Mutational analysis of a minibinder against an Acidovorax NTF2 fold protein

The target is an NTF2 fold immunity protein domain-containing protein from Acidovorax, or possibly one domain of it: MRRPLLILLASLGLGRAVAAAPDEDALRALVHSFIADYEAWNDTAQRQSDKAPLRSKAAQDAMEAAERAYAQLIGTYCPPGYRHQGISFGSEAMHRTADEKILGVDTKGRSSVVRTRLAQFSSGVDISSQYEYHFEKAQGGRWYLVRLLVLVGKEKLEAL

The starting design is a 64-residue minibinder: MKELSKDYYLIEGHNFRVEVFEDDDDVQYAIIHITDPDGDETVLHVPRRDAFLTIQRYIRNYNQ

This is the structural model for those sequences.
Amino acid sequence: MRRPLLILLASLGLGRAVAAAPDEDALRALVHSFIADYEAWNDTAQRQSDKAPLRSKAAQDAMEAAERAYAQLIGTYCPPGYRHQGISFGSEAMHRTADEKILGVDTKGRSSVVRTRLAQFSSGVDISSQYEYHFEKAQGGRWYLVRLLVLVGKEKLEAL
Amino acid sequence: MKELSKDYYLIEGHNFRVEVFEDDDDVQYAIIHITDPDGDETVLHVPRRDAFLTIQRYIRNYNQ
């Protein structure tokens, strides 16, 4: 009876599954937490701006507070010294926990791309977006979000 | 008339508030409220499809 080979193959399979999980699990967790933090930031910023009268100091203060909060969000995920150029927020967050799903993770050495799809319909038309979250692994083993792209037709546009 | 969205932008020191509406004929337009870095206010009315181009052109013209 030839059982030793089958047992060895099963043992090797278990070892490989454990070895493959840590980076992919960490990247999925980073993307999930980013989506949640972004949605919370967008909705808070939108509520504060909606309360402010047009052409008021309160409207300017709300925008400045939104920018400071976004800078903190960037500081949580992006490398030190990363500089966003501007902000946008509004009625519908561009990342939403209920609607954005991870499609896959593609890691090559110290670089990784996590792809997502944000489900969205407008007047019965599917206008869903796809994103690419580009991560780089720092010397200490931490993954940093270095780029976020949205796919528009055949082009990719900066989304951070 | 029905408001579809209200969105806010901070770009190169400009505050934009963009309100998108749909009229009874299903035509969509945007009202863009702009505060430039000097604090000057402008209101523009454009077709929805032109809103982003209008914002880009406004900033470019301000920098001239």

The site centers on a target strand containing Ile87, Ser88 and Phe89, which leads into a loop at Gly90 and Ser91. The binder's first strand pairs with this segment through backbone hydrogen bonds. Nearby target helices present Ser49, Asp50, Met63 and Glu67, while a loop offers Leu54 and Arg55 to the binder's other strands.

All structures and binding outcomes here are computed, and none is measured. Every mutation is in the binder, and each variant is built on and compared with the working design, the best found up to that point.

1. Tyr9Asp, Glu41Gln and Val43Trp change a residue resting on target Ser88 and two that respectively pack against and graze target Arg55. The variant is likely to bind far less avidly than the starting design. No reliable pose emerges, so the cause is uncertain, although removing an acid and adding a bulky ring beside Arg55 could both be unfavorable.

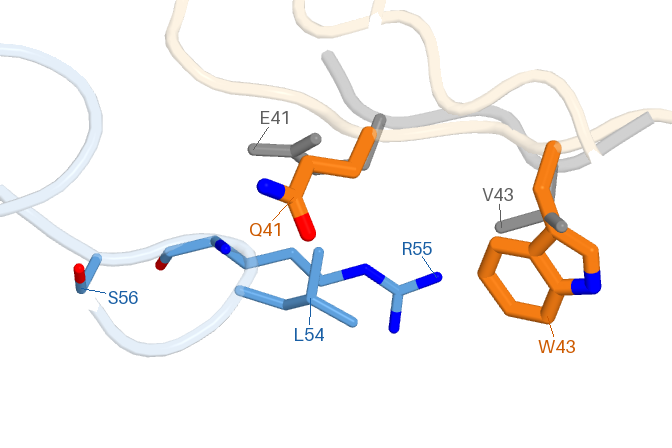
Val43Trp and Glu41Gln overlaid on the earlier pose, with old side chains gray, new ones orange, and target Leu54, Arg55 and Ser56 blue. Here and below, any dashes link polar atoms that lie close in one sampled model; some don't hold up in repeat predictions, and the text doesn't count them.

2. Asp7Tyr, Asn15Thr and Arg17Glu replace a hydrogen bond partner of the target Ser91 backbone and residues lying against target Met63 and Leu54. Taken together, they appear to disfavor binding in the prediction. The pose shifts: Tyr7 rests on target Gly90 without the hydrogen bond, Thr15 only brushes Met63, and Glu17 still meets Leu54. The lost bond and looser packing may both contribute.

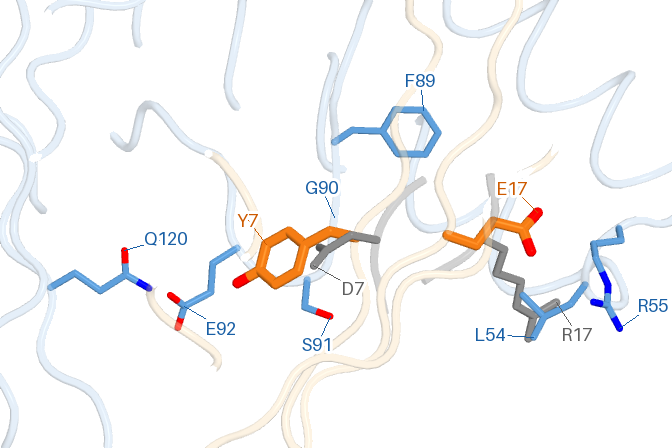
Asp7Tyr and Arg17Glu, with target Leu54, Gly90 and Ser91.

3. Lys6Arg and Arg17Ser alter a residue whose backbone bonds to target Ser91 and another that covers target Leu54. With this pair, the binder is expected to bind less tightly. Arg6 preserves the backbone bonds, but Ser17 scarcely reaches Leu54, suggesting that serine is too short to shield the leucine.

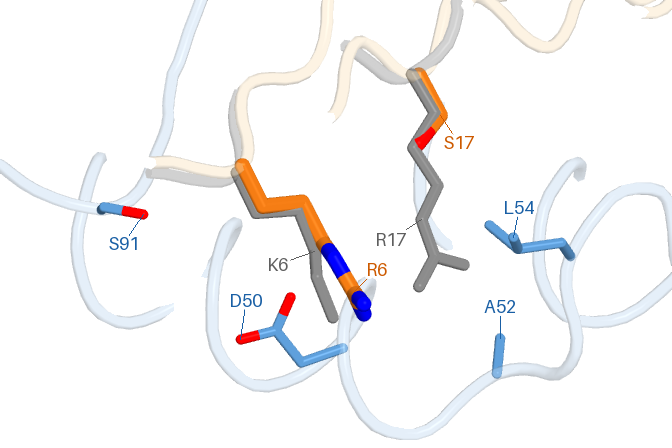
Lys6Arg and Arg17Ser, with target Asp50, Leu54 and Ser91.

4. Asp7Gln, Tyr9Asn and Asn15Trp affect contacts with target Ser91, Ser88 and Met63, respectively. Predicted binding moves sharply downward. Gln7 lies on target Gly90, Asn9 hydrogen bonds to Ser88, and Trp15 spreads over target Ala59, Gln60 and Met63. The binder shifts, gaining bonds to target Ser122 and Ser123, while its Leu10 stops packing on target Glu67 and Ile87 and its His33 leaves target Leu54. The new contacts apparently cannot replace the original seating.

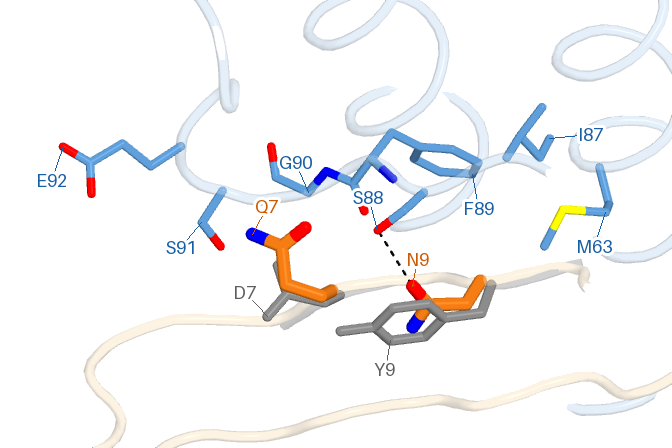
Asp7Gln and Tyr9Asn, with target Ser88, Gly90 and Ser91.

5. Ala30Val, His33Ile and Pro47Asp include only one interface residue, His33, which packs against target Leu54. This variant is likely to bind much less avidly than the working design. None of the new residues holds a contact with the target. Losing the Leu54 contact may matter, as may effects of the other mutations on the binder's own sheet.

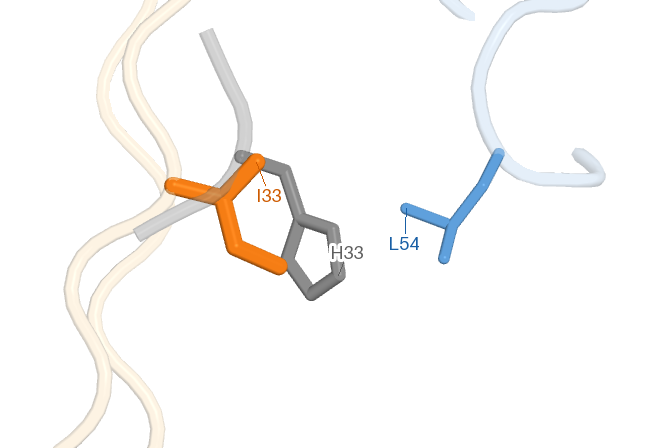
His33Ile, with target Leu54.

6. Lys6Met, Tyr9Ser and Glu41Val replace residues touching target Ser91, Ser88 and Arg55. As a set, they appear to disfavor binding strongly in the model. The complex has no dependable pose. Removing charges near target Asp50 and Arg55 is a possible cause, but the three effects cannot be separated.

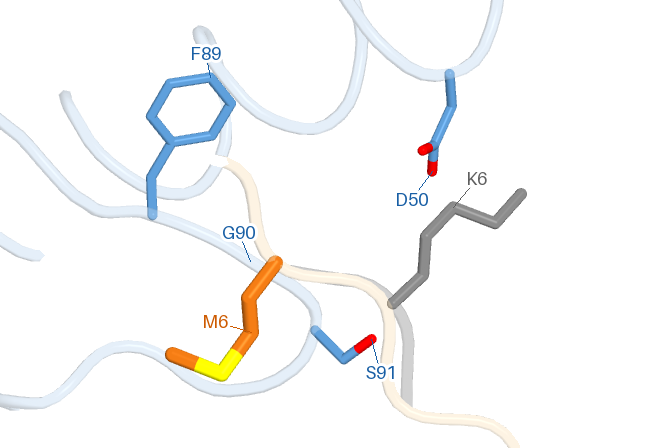
Lys6Met overlaid on the earlier pose, with target Asp50 and Ser91.

7. Asn15Thr and His33Ile change residues against target Met63 and Leu54, while Gln56Asn lies in the binder's helix, without a stable target contact. The binder is expected to bind far less tightly. Thr15 just grazes Met63, Ile33 again misses Leu54, and Asn56 stays clear. A hydrophobic side chain at position 33 thus seems no guarantee of packing against the leucine.

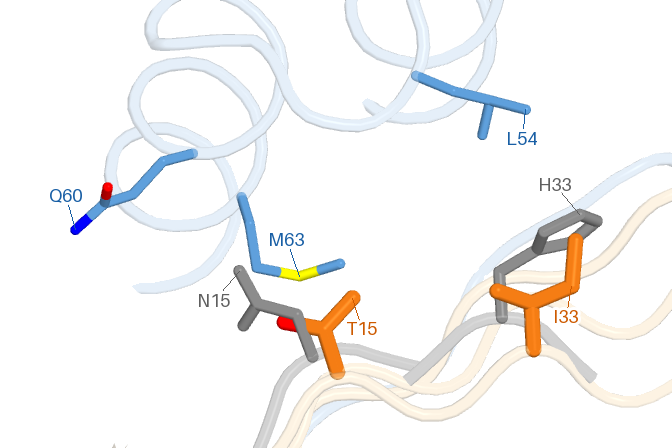
Asn15Thr and His33Ile, with target Leu54, Gln60 and Met63.

8. Tyr8Phe removes the hydroxyl from a ring that packs on target Ser49 and Phe89 and hydrogen bonds to target Asp50; Val43Leu enlarges a residue grazing target Arg55. The computed direction for binding is downward. Phe8 keeps the packing and strand pairing and adds target Gln46, but cannot bond to Asp50, which forms a salt bridge with binder Lys6. Leu43 loses touch with Arg55. The hydroxyl probably helps, though it is not tested alone.

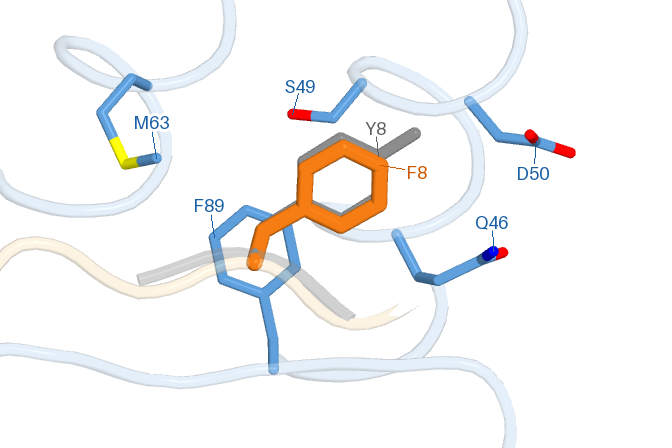
Tyr8Phe, with target Gln46, Ser49, Asp50 and Phe89.

9. Lys6Gly and Asp7Ile change adjacent residues that both hydrogen bond to target Ser91. The variant is likely to bind far less avidly than the working design. It cannot be placed reliably on the target. Glycine tends to loosen a strand and isoleucine has no polar side chain, so this end of the pairing may fray.

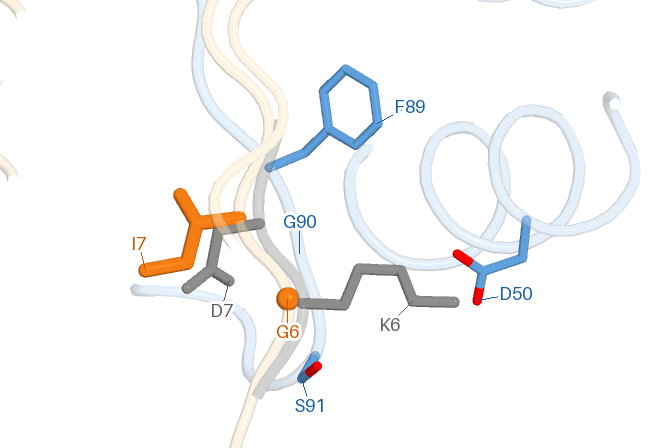
Asp7Ile and Lys6Gly overlaid on the earlier pose, with target Gly90 and Ser91.

10. Lys6Glu and Arg17Tyr replace basic residues at target Ser91 and Leu54. Jointly, they appear to carry a large penalty in predicted binding. No trustworthy pose results. Glu6 would bring negative charge near target Asp50, making repulsion a plausible explanation.

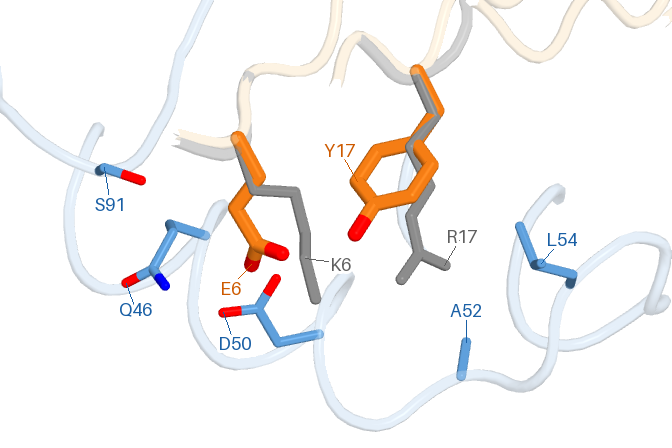
Lys6Glu and Arg17Tyr overlaid on the earlier pose, with target Asp50, Leu54 and Ser91.

11. Tyr9Glu changes the residue over target Ser88, and Leu10Lys replaces a leucine nestled among target Met63, Glu67 and Ile87. With both, the binder is expected to bind less tightly. Glu9 still rests on Ser88. Lys10 keeps the backbone pairing and forms a salt bridge with Glu67, but gives up Met63, which binder Tyr8 now touches. The charge pair may be poor compensation for hydrophobic packing.

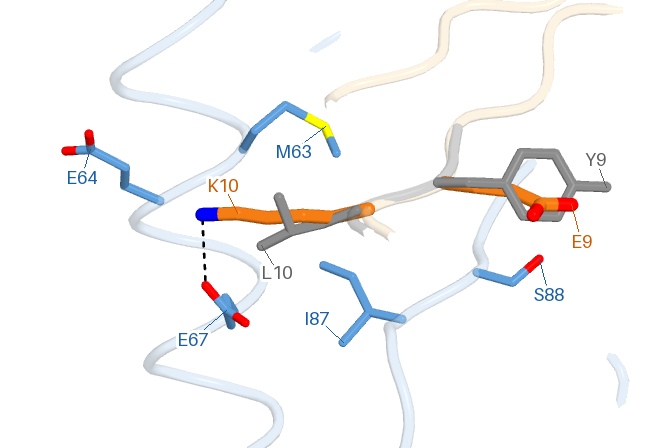
Leu10Lys and Tyr9Glu, with target Met63, Glu67, Ile87 and Ser88.

12. Leu10Ile and Arg17His alter the residues against target Met63, Glu67 and Ile87 and against target Leu54, respectively. Modelled binding falls steeply. With no credible pose, contacts cannot explain the result. Isoleucine branches closer to the backbone than leucine, and histidine is shorter than arginine, so either might fit poorly.

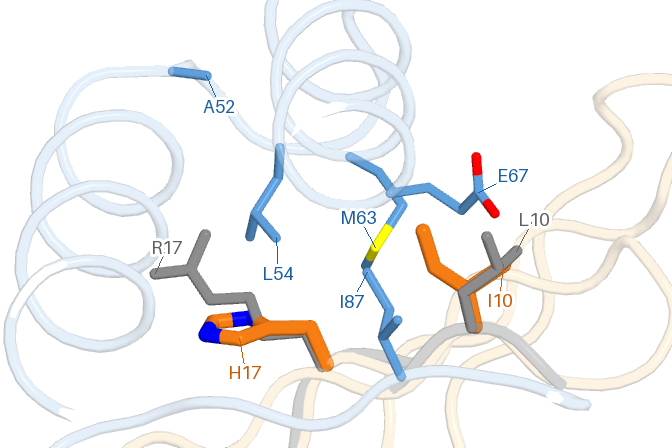
Leu10Ile and Arg17His overlaid on the earlier pose, with target Leu54, Met63, Glu67 and Ile87.

13. Asp7Asn, Tyr8Leu and Tyr9Phe span the middle of the pairing strand, which touches target Ser49, Asp50, Ser88, Phe89 and Ser91. This variant is likely to bind much less avidly than the working design. Its placement is uncertain. Tyr8Leu is the most drastic change chemically, removing both ring and hydroxyl, and is therefore a reasonable suspect.

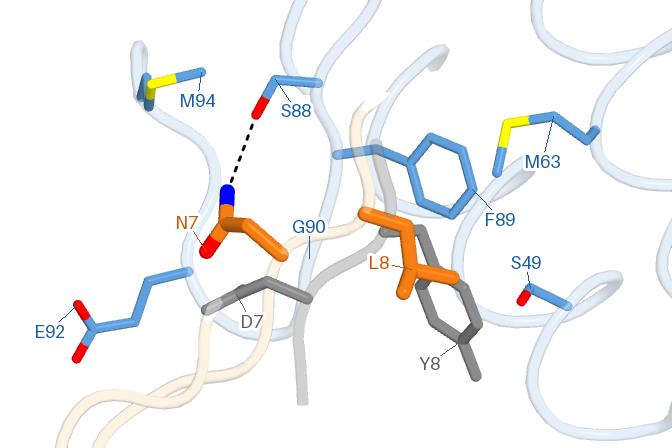
Tyr8Leu and Asp7Asn, with target Ser49, Phe89 and Gly90.

14. Lys6Met and Glu41Gln neutralize residues that contact target Ser91 and Arg55. Considered together, they appear strongly unfavorable to predicted binding. Met6 retains the backbone bonds and Gln41 still packs on Arg55, so the contacts do not account for the drop. Weaker electrostatic attraction to target Asp50 and Arg55 might.

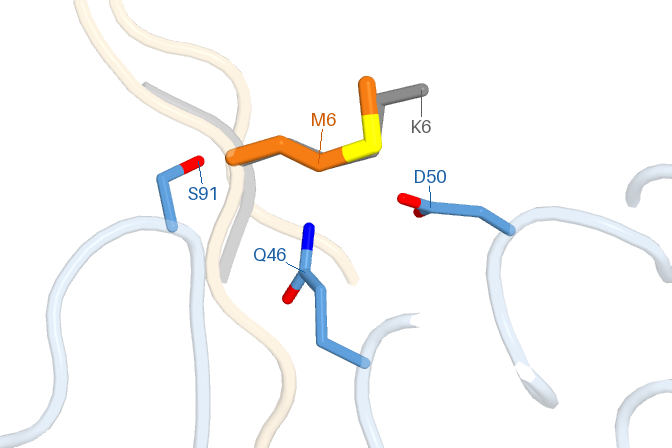
Lys6Met, with target Gln46, Asp50 and Ser91.

15. Asn15Thr changes the residue against target Met63, while Pro37Glu and Pro47Asp replace prolines with no persistent target contact. The binder is expected to bind far less tightly. Thr15 packs on Met63, the new acids stay off the target, and binder Tyr8 gains contacts with Met63 and the target Ser49 backbone. Nothing here explains the loss; the prolines may help maintain the binder's shape.

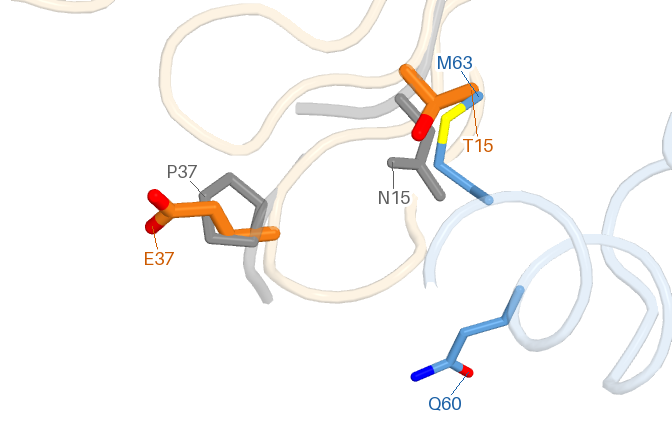
Asn15Thr and Pro37Glu, with target Gln60 and Met63.

16. Ser5Pro and Asn15Ser replace a residue skimming target Ser91 and one packed against target Met63. The predicted trend in binding is steeply downward. No convincing pose is found. Proline could distort the strand just before it pairs with the target, and serine offers Met63 little surface.

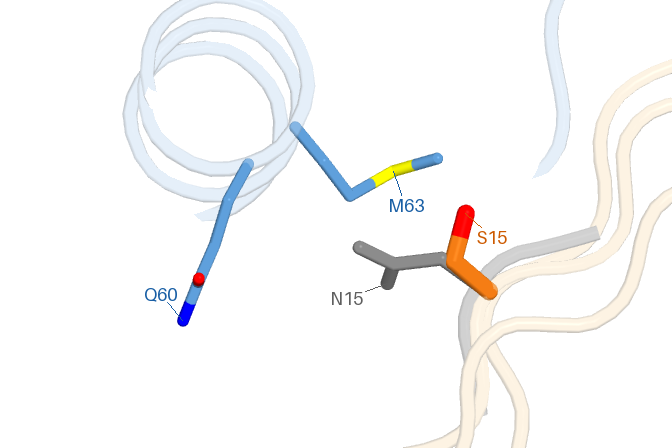
Asn15Ser overlaid on the earlier pose, with target Gln60 and Met63.

17. Lys6Glu and Arg17Lys revisit the residues at target Ser91 and Leu54. The variant is likely to bind far less avidly than the working design. Again the pose is unresolved. Lys6Glu fares badly here even with a positive charge kept at position 17, which strengthens the suspicion of repulsion from target Asp50.

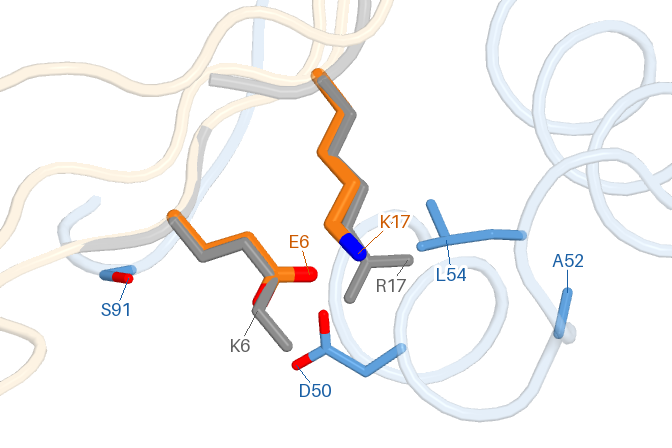
Lys6Glu and Arg17Lys overlaid on the earlier pose, with target Asp50, Leu54 and Ser91.

18. Tyr9Ser and His33Asp replace the rings lying on target Ser88 and Leu54. Taken together, they appear to favor binding in the prediction, and the variant becomes the working design. Ser9 packs against and hydrogen bonds to Ser88, while Asp33 keeps the Leu54 contact and forms a salt bridge with target Arg55. The backbones of binder Ile34 and Thr42 also bond to Arg55, although binder Asn15 slips from target Met63. Better engagement of the arginine is a likely reason, especially as Tyr9Ser also occurs in the poorly rated variant 6, but neither mutation is isolated.

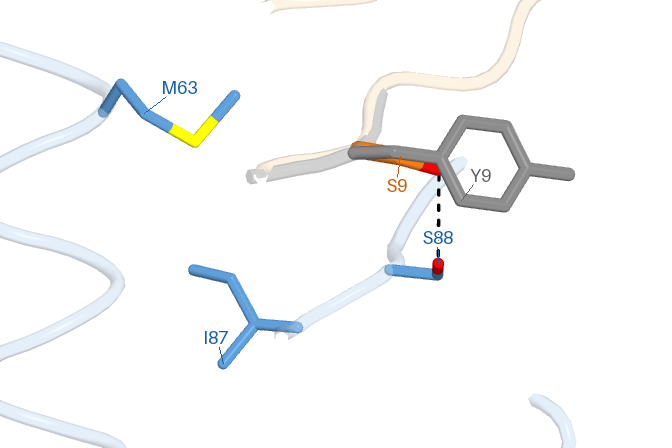
Tyr9Ser, with target Met63, Ile87 and Ser88.

19. Asn15Met and Val43Thr change residues that now only graze target Met63 and Arg55, while Phe52Asn alters a helix residue without a lasting target contact. With these, the binder is expected to bind more tightly than variant 18, and all three are carried forward. Met15 packs on target Gln60 and Met63, Thr43 hydrogen bonds to Arg55, and Asn52 remains off the interface. The bond from binder Ser9 to target Ser88 disappears, as do the salt bridges from binder Asp33 and Glu41 to Arg55. Methionine's flexible reach and threonine's hydroxyl plausibly outweigh these losses.

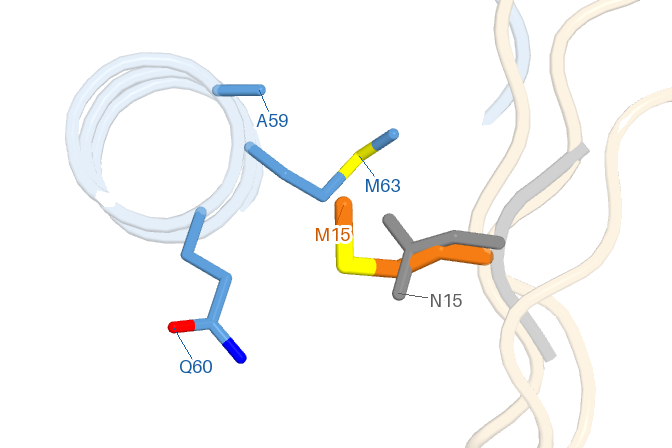
Asn15Met, with target Ala59, Gln60 and Met63.

The best design overall is variant 19, which carries Tyr9Ser, Asn15Met, His33Asp, Val43Thr and Phe52Asn. Its interface is modelled with confidence, and it is predicted to bind far better than the starting design: MKELSKDYSLIEGHMFRVEVFEDDDDVQYAIIDITDPDGDETTLHVPRRDANLTIQRYIRNYNQ

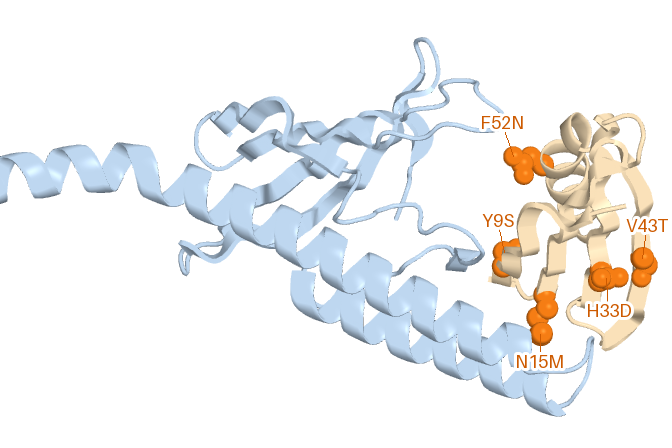
The final complex, with the target pale blue, the binder pale orange, and side chains that differ from the start as orange spheres.

Because mutations always come in groups, preferences at individual positions remain inferences. The predictions favor an intact binder strand paired with target Ile87, Phe89 and Ser91. Along it, they favor lysine at position 6 near target Asp50, aspartate at 7 to bond with the Ser91 backbone, and tyrosine at 8 to pack on Phe89 and bond to Asp50. A small serine is accommodated at 9. Around target Met63, leucine at 10 and a long, flexible methionine at 15 supply hydrophobic packing.

At the target loop, the predictions favor arginine at binder position 17 and aspartate at 33 against Leu54. Target Arg55 is best served by oxygen-rich surroundings: binder Glu41, the Thr43 hydroxyl and the backbones of residues 34 and 42. The modelled outcomes argue against glycine or proline early in the pairing strand, an acid at 6, isoleucine at 33, neutralizing 41, and trading established packing for a new salt bridge or a bulky ring.